The target is ribosome quality control complex subunit NEMF.

Target sequence: MKGRFTTVDIRAVIAEINASYIGMRVNNVYDIDNKTYLIRLQKPDSKAVLLIESGTRVHSTDFEWPKNMMPSGFAMKCRKHLKTRRLTQIKQLGMDRIVDIQFGSDEAAYHLIVELYDRGNIILADHEYTILNLLRFRTAEAEDVKIAVRERYPVESARPPEPLITLDRLSDILSQAQHGEQVKRVLNPHLRESHFHVTLL

Starting minibinder sequence: GKEELVEDFIKRVSERVKVKKRYKPWLEKDARNVVEYILDGNEKASMKKLKKMLGVHIDNAVEALEYYNKKYPGEDD

Co-folded model of the target and the binder:
Amino acid sequence: MKGRFTTVDIRAVIAEINASYIGMRVNNVYDIDNKTYLIRLQKPDSKAVLLIESGTRVHSTDFEWPKNMMPSGFAMKCRKHLKTRRLTQIKQLGMDRIVDIQFGSDEAAYHLIVELYDRGNIILADHEYTILNLLRFRTAEAEDVKIAVRERYPVESARPPEPLITLDRLSDILSQAQHGEQVKRVLNPHLRESHFHVTLL
Amino acid sequence: GKEELVEDFIKRVSERVKVKKRYKPWLEKDARNVVEYILDGNEKASMKKLKKMLGVHIDNAVEALEYYNKKYPGEDD
């Protein structure tokens, strides 16, 4: 059905979650399969469920999933740190296809970082972005970036928002516009693709 | 490959925490889910690297079983 989230999809779901679910408390965390998790959110007169699929998507769901009596080890770890905390913030890290979901505030904050590119990942971190747990340990043999327990998640490495299309890129896009093609139609795919610069890194 | 990693996972958990009979099916399922996730896209990685990637998940399983053993101490086994 729907494949992997684009940057536009991420912006849309972040806006939806910010409008509807901020302030709700984590009631529980469930695993569906090895890469798919549910976060059940609750407040006195309302409930919601967030679905998180590593490498693919993040969104709310109305579908009622069968309750698992014994959650996975990772789900248990998430429950340990997240249960009863309020969803306080959700944002995209720069232009990367990475969603940062914050629970709690200040020194009591925790982050569930969802990577929506390549094989994906879900990372649980504390308020300083020190990694407490994760689905996929990663290291570059050459060096720098290491995604592992006790390491700091490199939030600064997220690509900053691109202020405008470069002149060379725009020239290239317009050169593809042949006889009378509307500039809007030629530019729309490439404007969305410029937001994909995040996924290449 | 896959079966060797699952067996390694279960063995390393069992060395660190008592695995009551009622939790053995859970441990096997957790191990298989983790191994399948780790192997996705890493089919050519060395067995040494793959076993290292299991480490955090083994720690999680041990912690979960320690929790269950402490919370329900009067049960079987």

All structures and effects on binding described here are computed predictions, not measurements.

The first candidate changes binder isoleucine 38 to valine in helix 2, with glycine 41 to asparagine and asparagine 42 to histidine in the following loop. The Gly41 backbone hydrogen-bonds to target Arg119, while Ile38 and Asn42 only graze the surface around target Arg136. For predicted binding, the combination is highly detrimental. The variant cannot be placed reliably on the target, and no single substitution can be blamed.

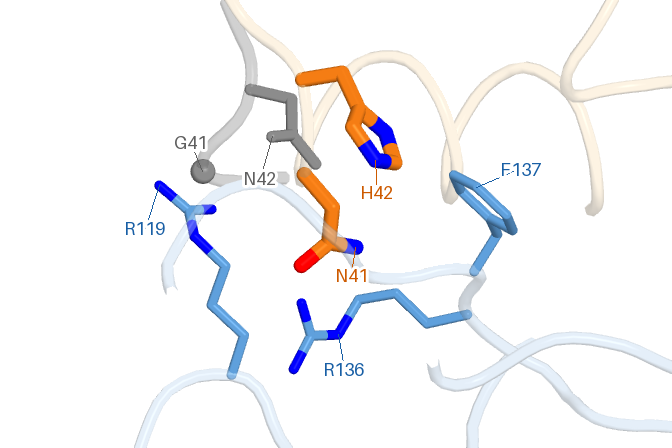
Glycine 41 to asparagine and asparagine 42 to histidine near target Arg119, Arg136 and Phe137, with old side chains gray, new ones orange and target residues blue. Here and below, any dashes link polar atoms that lie close in one sampled model; some don't hold up in repeat predictions, and the text doesn't count them.

Next come asparagine 33 to histidine in helix 2, and methionine 53 to valine and glutamate 63 to phenylalanine in helix 3. Asn33 rests against target Asn34, Met53 against target Phe137, and Glu63 forms salt bridges with target Lys77 and Lys80. Bearing these substitutions, the binder is expected to bind far less strongly. No dependable complex emerges, though lost charge pairing with the lysines may contribute.

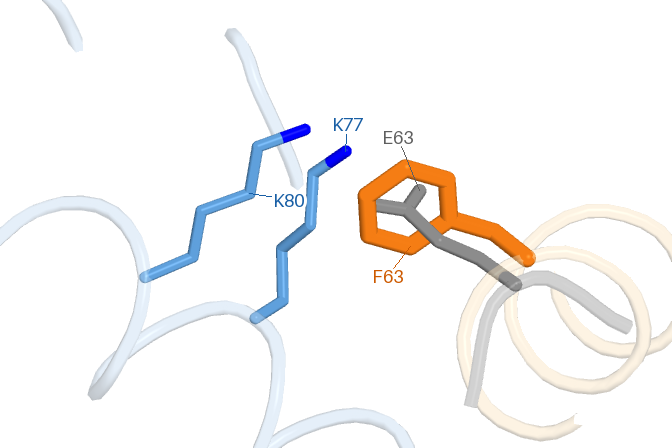
Glutamate 63 to phenylalanine, overlaid on the earlier pose beside target Lys77 and Lys80.

Another candidate combines tyrosine 23 to arginine and tyrosine 37 to serine, both in helix 2, with methionine 53 to leucine. Tyr23 and Met53 cover target Met70 and Phe137, respectively. Binder Tyr37 lies among target Asn34, Lys35, Leu135 and Arg136, hydrogen-bonding to target Ser54 and the Gly120 backbone. The prediction is that this leaves the binder holding much less tightly. Its placement is uncertain, but removing aromatic rings plausibly costs packing.

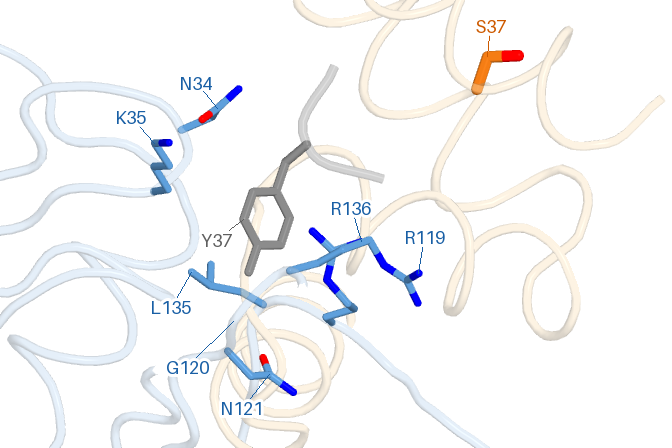
Tyrosine 37 to serine, overlaid on the earlier pose among target Asn34, Lys35, Gly120, Leu135 and Arg136.

Glycine 41 to tyrosine, asparagine 42 to glutamine and methionine 53 to tryptophan alter the loop beside target Arg119 and the contact with target Phe137. In this variant, modelled recognition of the target is far poorer. Each side chain grows, so crowding is possible, but there is no trustworthy structure to confirm it.

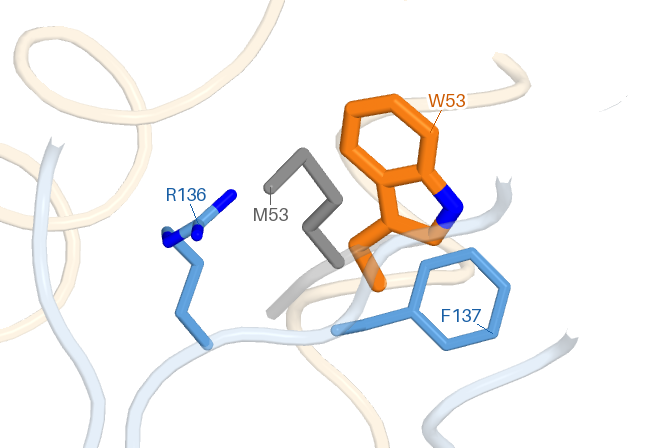
Methionine 53 to tryptophan near target Arg136 and Phe137.

Lysine 52 to alanine shortens a helix 3 residue that only brushes target Phe137. Against the current lead, still the starting design, predicted binding is weaker. Ala52 makes no lasting contact with the target, and losing so faint a touch hardly explains the decline.

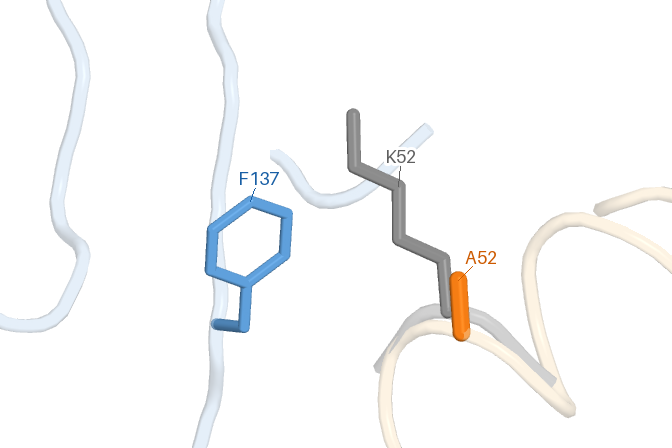
Lysine 52 to alanine near target Phe137.

Tyrosine 37 to tryptophan, made alone, replaces the binder ring whose hydroxyl reaches toward target Ser54 and Gly120. Once it is made, the computed interaction is severely undermined. The model settles on no clear arrangement, perhaps because the bulkier indole cannot fit between target Lys35 and Leu135.

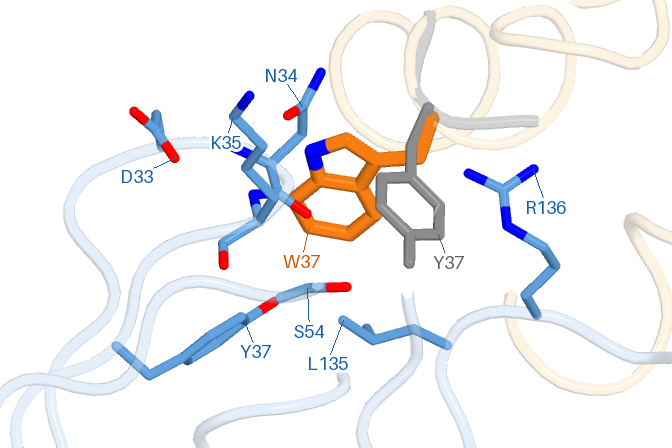
Binder tyrosine 37 to tryptophan, overlaid on the earlier pose among target Asn34, Lys35, Ser54, Leu135 and Arg136.

Tryptophan 26 to glutamate changes a helix 2 residue that lies against target Met70 and Ser72 and hydrogen-bonds to the backbone of target Pro71. As far as predicted binding goes, this is very harmful, and no reliable complex remains. Glutamate has neither the indole's broad nonpolar face nor its hydrogen-bond donor, which probably explains the loss.

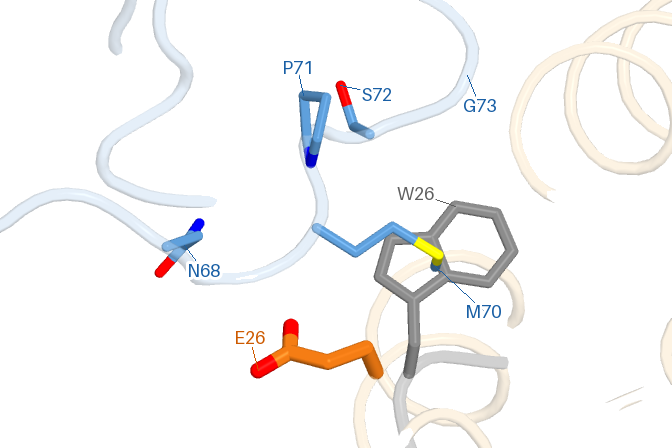
Tryptophan 26 to glutamate beside target Met70, Pro71 and Ser72.

Glycine 41 to tyrosine now accompanies valine 56 to tyrosine and histidine 57 to methionine in helix 3. Gly41 bonds to target Arg119, Val56 touches target Leu134 and Val149, and His57 leans on target Leu135 and bonds to its backbone. With these substitutions, the binder is predicted to bind far less strongly. Its new contacts are unresolved, and the three effects cannot be separated.

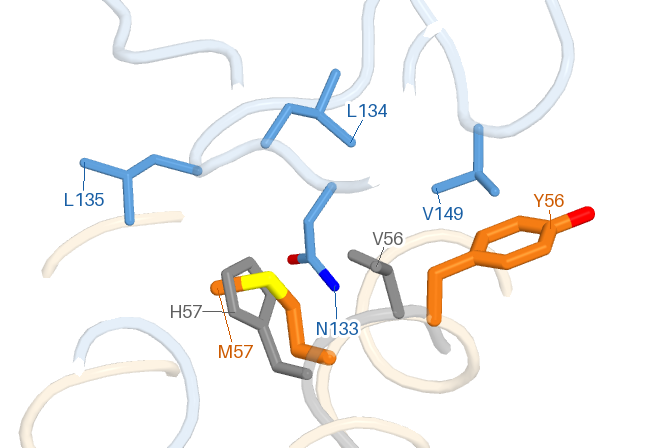
Valine 56 to tyrosine and histidine 57 to methionine, overlaid on the earlier pose near target Leu134, Leu135 and Val149.

Isoleucine 38 to threonine and methionine 53 to glutamine, near target Leu135 and Phe137 respectively, join asparagine 60 to tyrosine. Asn60, in helix 3, sits against target Gly73 and hydrogen-bonds to target Asn133. The set is expected to leave the binder attached much less tightly. Without a credible placement, lost nonpolar packing and crowding at target Gly73 remain guesses.

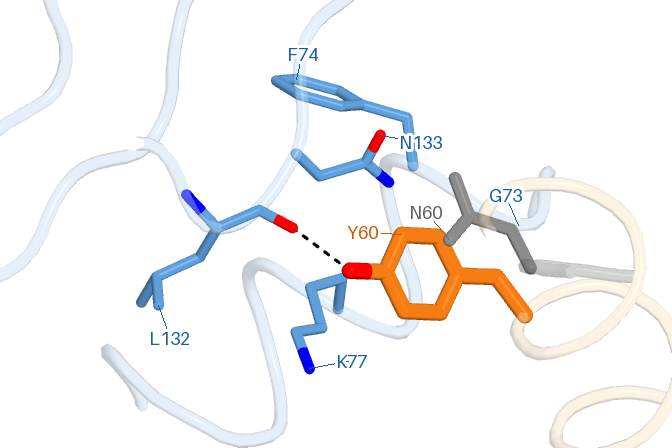
Asparagine 60 to tyrosine near target Gly73, Lys77 and Asn133.

Glycine 41 to tyrosine, asparagine 42 to aspartate and asparagine 60 to glutamate revisit the loop by target Arg119 and the hydrogen bond to target Asn133. Predicted recognition is again far poorer, with no well-defined complex. Every candidate replacing Gly41 fares badly, suggesting that the loop needs glycine's flexibility, although that position never changes alone.

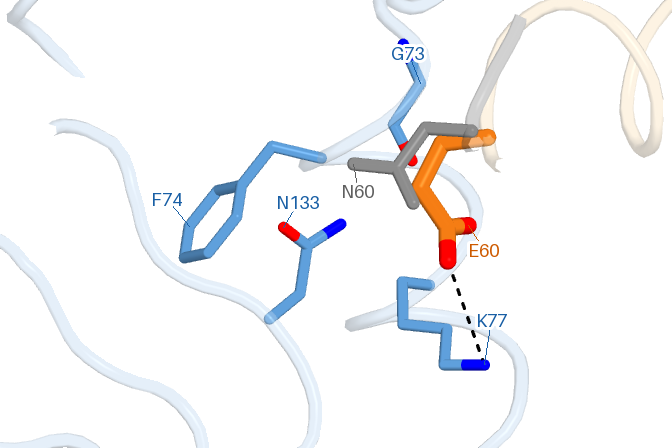
Asparagine 60 to glutamate near target Gly73, Lys77 and Asn133.

Alanine 64 to valine enlarges a helix 3 residue that scarcely reaches target Met76. Compared with the current lead, computed binding is stronger, and this candidate takes its place. Val64 now nestles against that methionine, its extra methyl groups probably filling a nonpolar gap. Elsewhere, the binder's Asn33 backbone bonds to target Asn34 and its Tyr68 meets target Pro71, while its Asp30 loses a hydrogen bond to target Gly73.

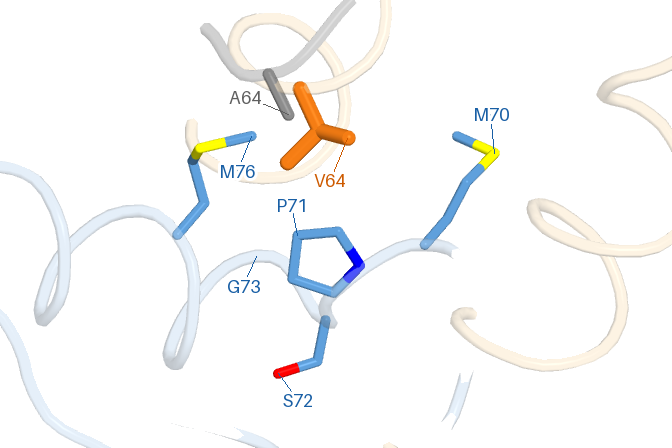
Alanine 64 to valine near target Met70, Pro71 and Met76.

With Val64 retained, the next candidate adds glutamate 36 to alanine and isoleucine 38 to valine in helix 2, and lysine 49 to arginine in helix 3. Glu36 skims target Asn34, Ile38 skims target Leu135 and Arg136, and Lys49 has no steady partner. Once these are made, the predicted interaction is greatly weakened. The new side chains touch the target only lightly, and binder Trp26 even gains a bond to the target's Met70 backbone, so the contacts do not explain the result.

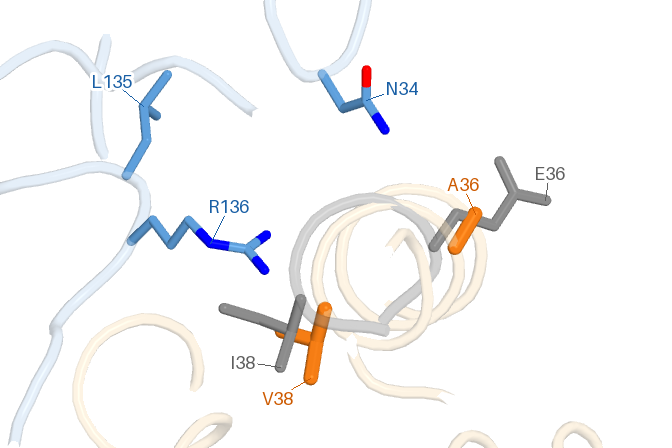
Isoleucine 38 to valine and glutamate 36 to alanine near target Asn34, Leu135 and Arg136.

Aspartate 30 to glutamate and tyrosine 37 to glutamine in helix 2 come with aspartate 40 to glutamate in the loop. In the current lead, Asp30 hardly reaches target Ser72 and Gly73, Asp40 grazes target Arg119 and Arg136, and Tyr37 keeps its extensive network. For modelled binding, the combination is beneficial, and all three are carried forward.

Glu30 lies against target Ser72 and bonds to the Gly73 backbone, while Glu40 forms a salt bridge with target Lys35 and rests on target Arg119. Gln37 retains only the packing on target Leu135. Binder Glu36 and Asn42 gain hydrogen bonds to target Asn34 and the Phe137 backbone, respectively, while binder Asn33 loses its backbone bond. The longer acids may offset the lost tyrosine contacts, and evidently even a well-connected residue can be replaceable.

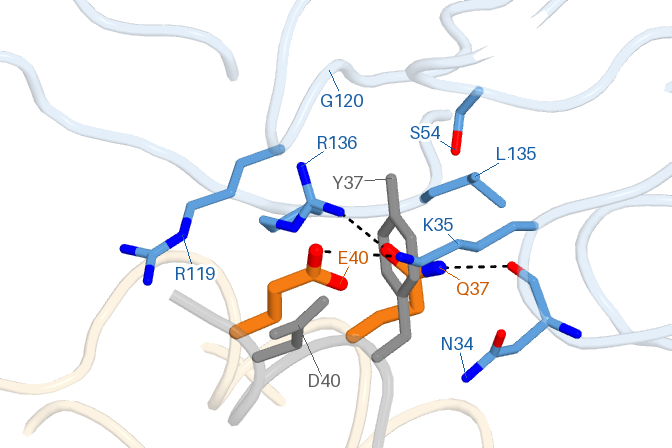
Tyrosine 37 to glutamine and aspartate 40 to glutamate near target Lys35, Arg119, Leu135 and Arg136.

Asparagine 33 to tyrosine, glutamine 37 to asparagine and histidine 57 to methionine follow. Asn33 touches target Asn34, and both Gln37 and His57 touch target Leu135. Bearing these substitutions, the binder is predicted to bind more strongly, and it becomes the current lead.

Tyr33 spreads over target Asp31, Asp33, Asn34 and Ser72, hydrogen-bonding to target Asp31 and Asn68. Asn37 still touches target Leu135 and bonds to the side chain and backbone of target Asn34, which loses its bond to binder Glu36. Met57 settles against target Leu134 and Phe137. The gain may come from tyrosine's reach across a polar patch, the shorter amide's fit or methionine's match to nonpolar neighbors. Met57 also appears in an earlier, much poorer candidate, so a group's result need not apply to each member.

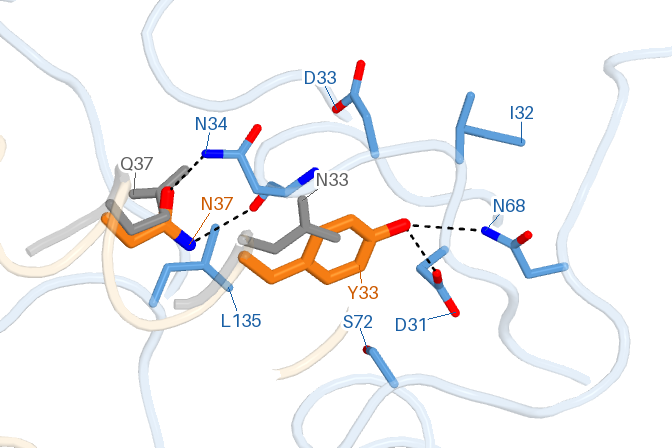
Asparagine 33 to tyrosine and glutamine 37 to asparagine near target Asp31, Asn34, Asn68, Ser72 and Leu135.

Tyrosine 68 to threonine removes a helix 3 ring that covers target Met70 and Pro71. By prediction, this leaves the binder holding less tightly than the current lead. Thr68 still meets the methionine but misses the proline, suggesting that a long side chain is needed to span both.

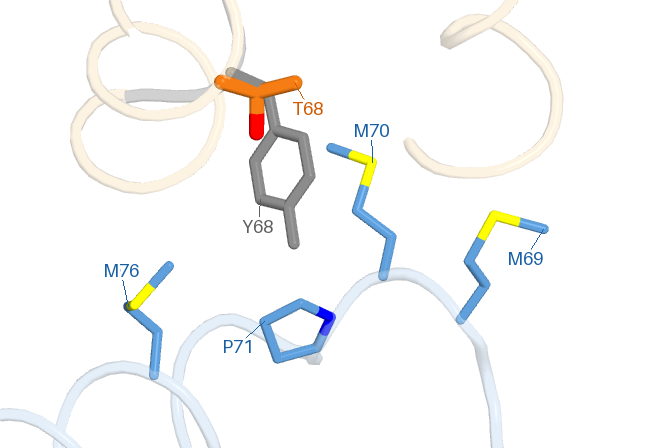
Tyrosine 68 to threonine near target Met70, Pro71 and Met76.

Another candidate makes asparagine 37 to isoleucine, asparagine 42 to valine and glutamate 63 to glutamine. Asn37 hydrogen-bonds to target Asn34, Asn42 to the target's Phe137 backbone, and Glu63 pairs with target Lys77. In this variant, computed recognition is far poorer. No reliable placement emerges, plausibly because the nonpolar side chains cannot hydrogen-bond and glutamine lacks the charge for a salt bridge.

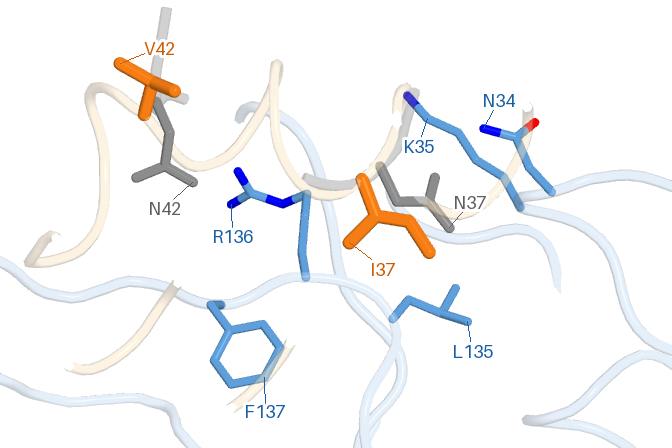
Asparagine 37 to isoleucine and asparagine 42 to valine, overlaid on the earlier pose near target Asn34, Leu135 and Phe137.

The best design overall differs from the start in carrying Glu30, Tyr33, Asn37, Glu40, Met57 and Val64. It ranks far above the start in predicted binding, and its interface is modelled with confidence.

Final sequence: GKEELVEDFIKRVSERVKVKKRYKPWLEKEARYVVENILEGNEKASMKKLKKMLGVMIDNAVEVLEYYNKKYPGEDD

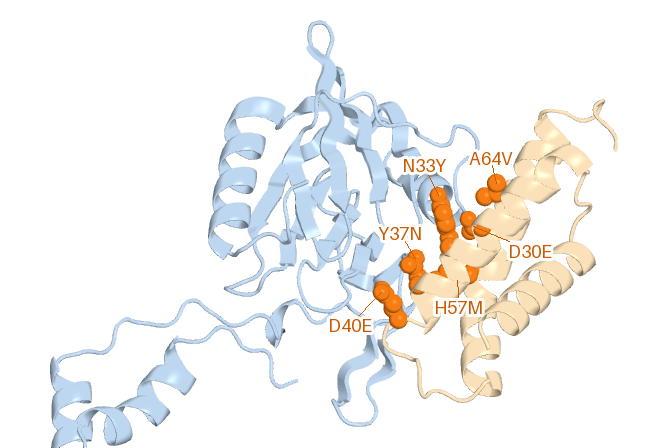
The whole final complex, with the target pale blue, the binder pale orange and side chains that differ from the start as orange spheres.

The predictions favor a binder that covers target Met70, Pro71 and Met76 with aromatic and nonpolar side chains. Single substitutions support Trp26, Val64 and Tyr68, and binder Tyr23 and Tyr67 complete that patch. Binder Val56 and Met57 supply further nonpolar packing around target Leu134, Phe137 and Val149.

The polar preferences rest on grouped substitutions and are less certain. They are a tyrosine at 33 reaching target Asp31 and Asn68, a compact amide at 37 for target Asn34, asparagines at 42 and 60 for the target's Phe137 backbone and Asn133, and glutamates at 30, 40 and 63 for the target's Gly73 backbone, Lys35 and Lys77. In the binder, the predictions argue against an acid at 26, tryptophan at 37 and shortening Lys52 or Tyr68. They also suggest caution with Ile38, Gly41 and Met53, which change only within combinations that fare poorly.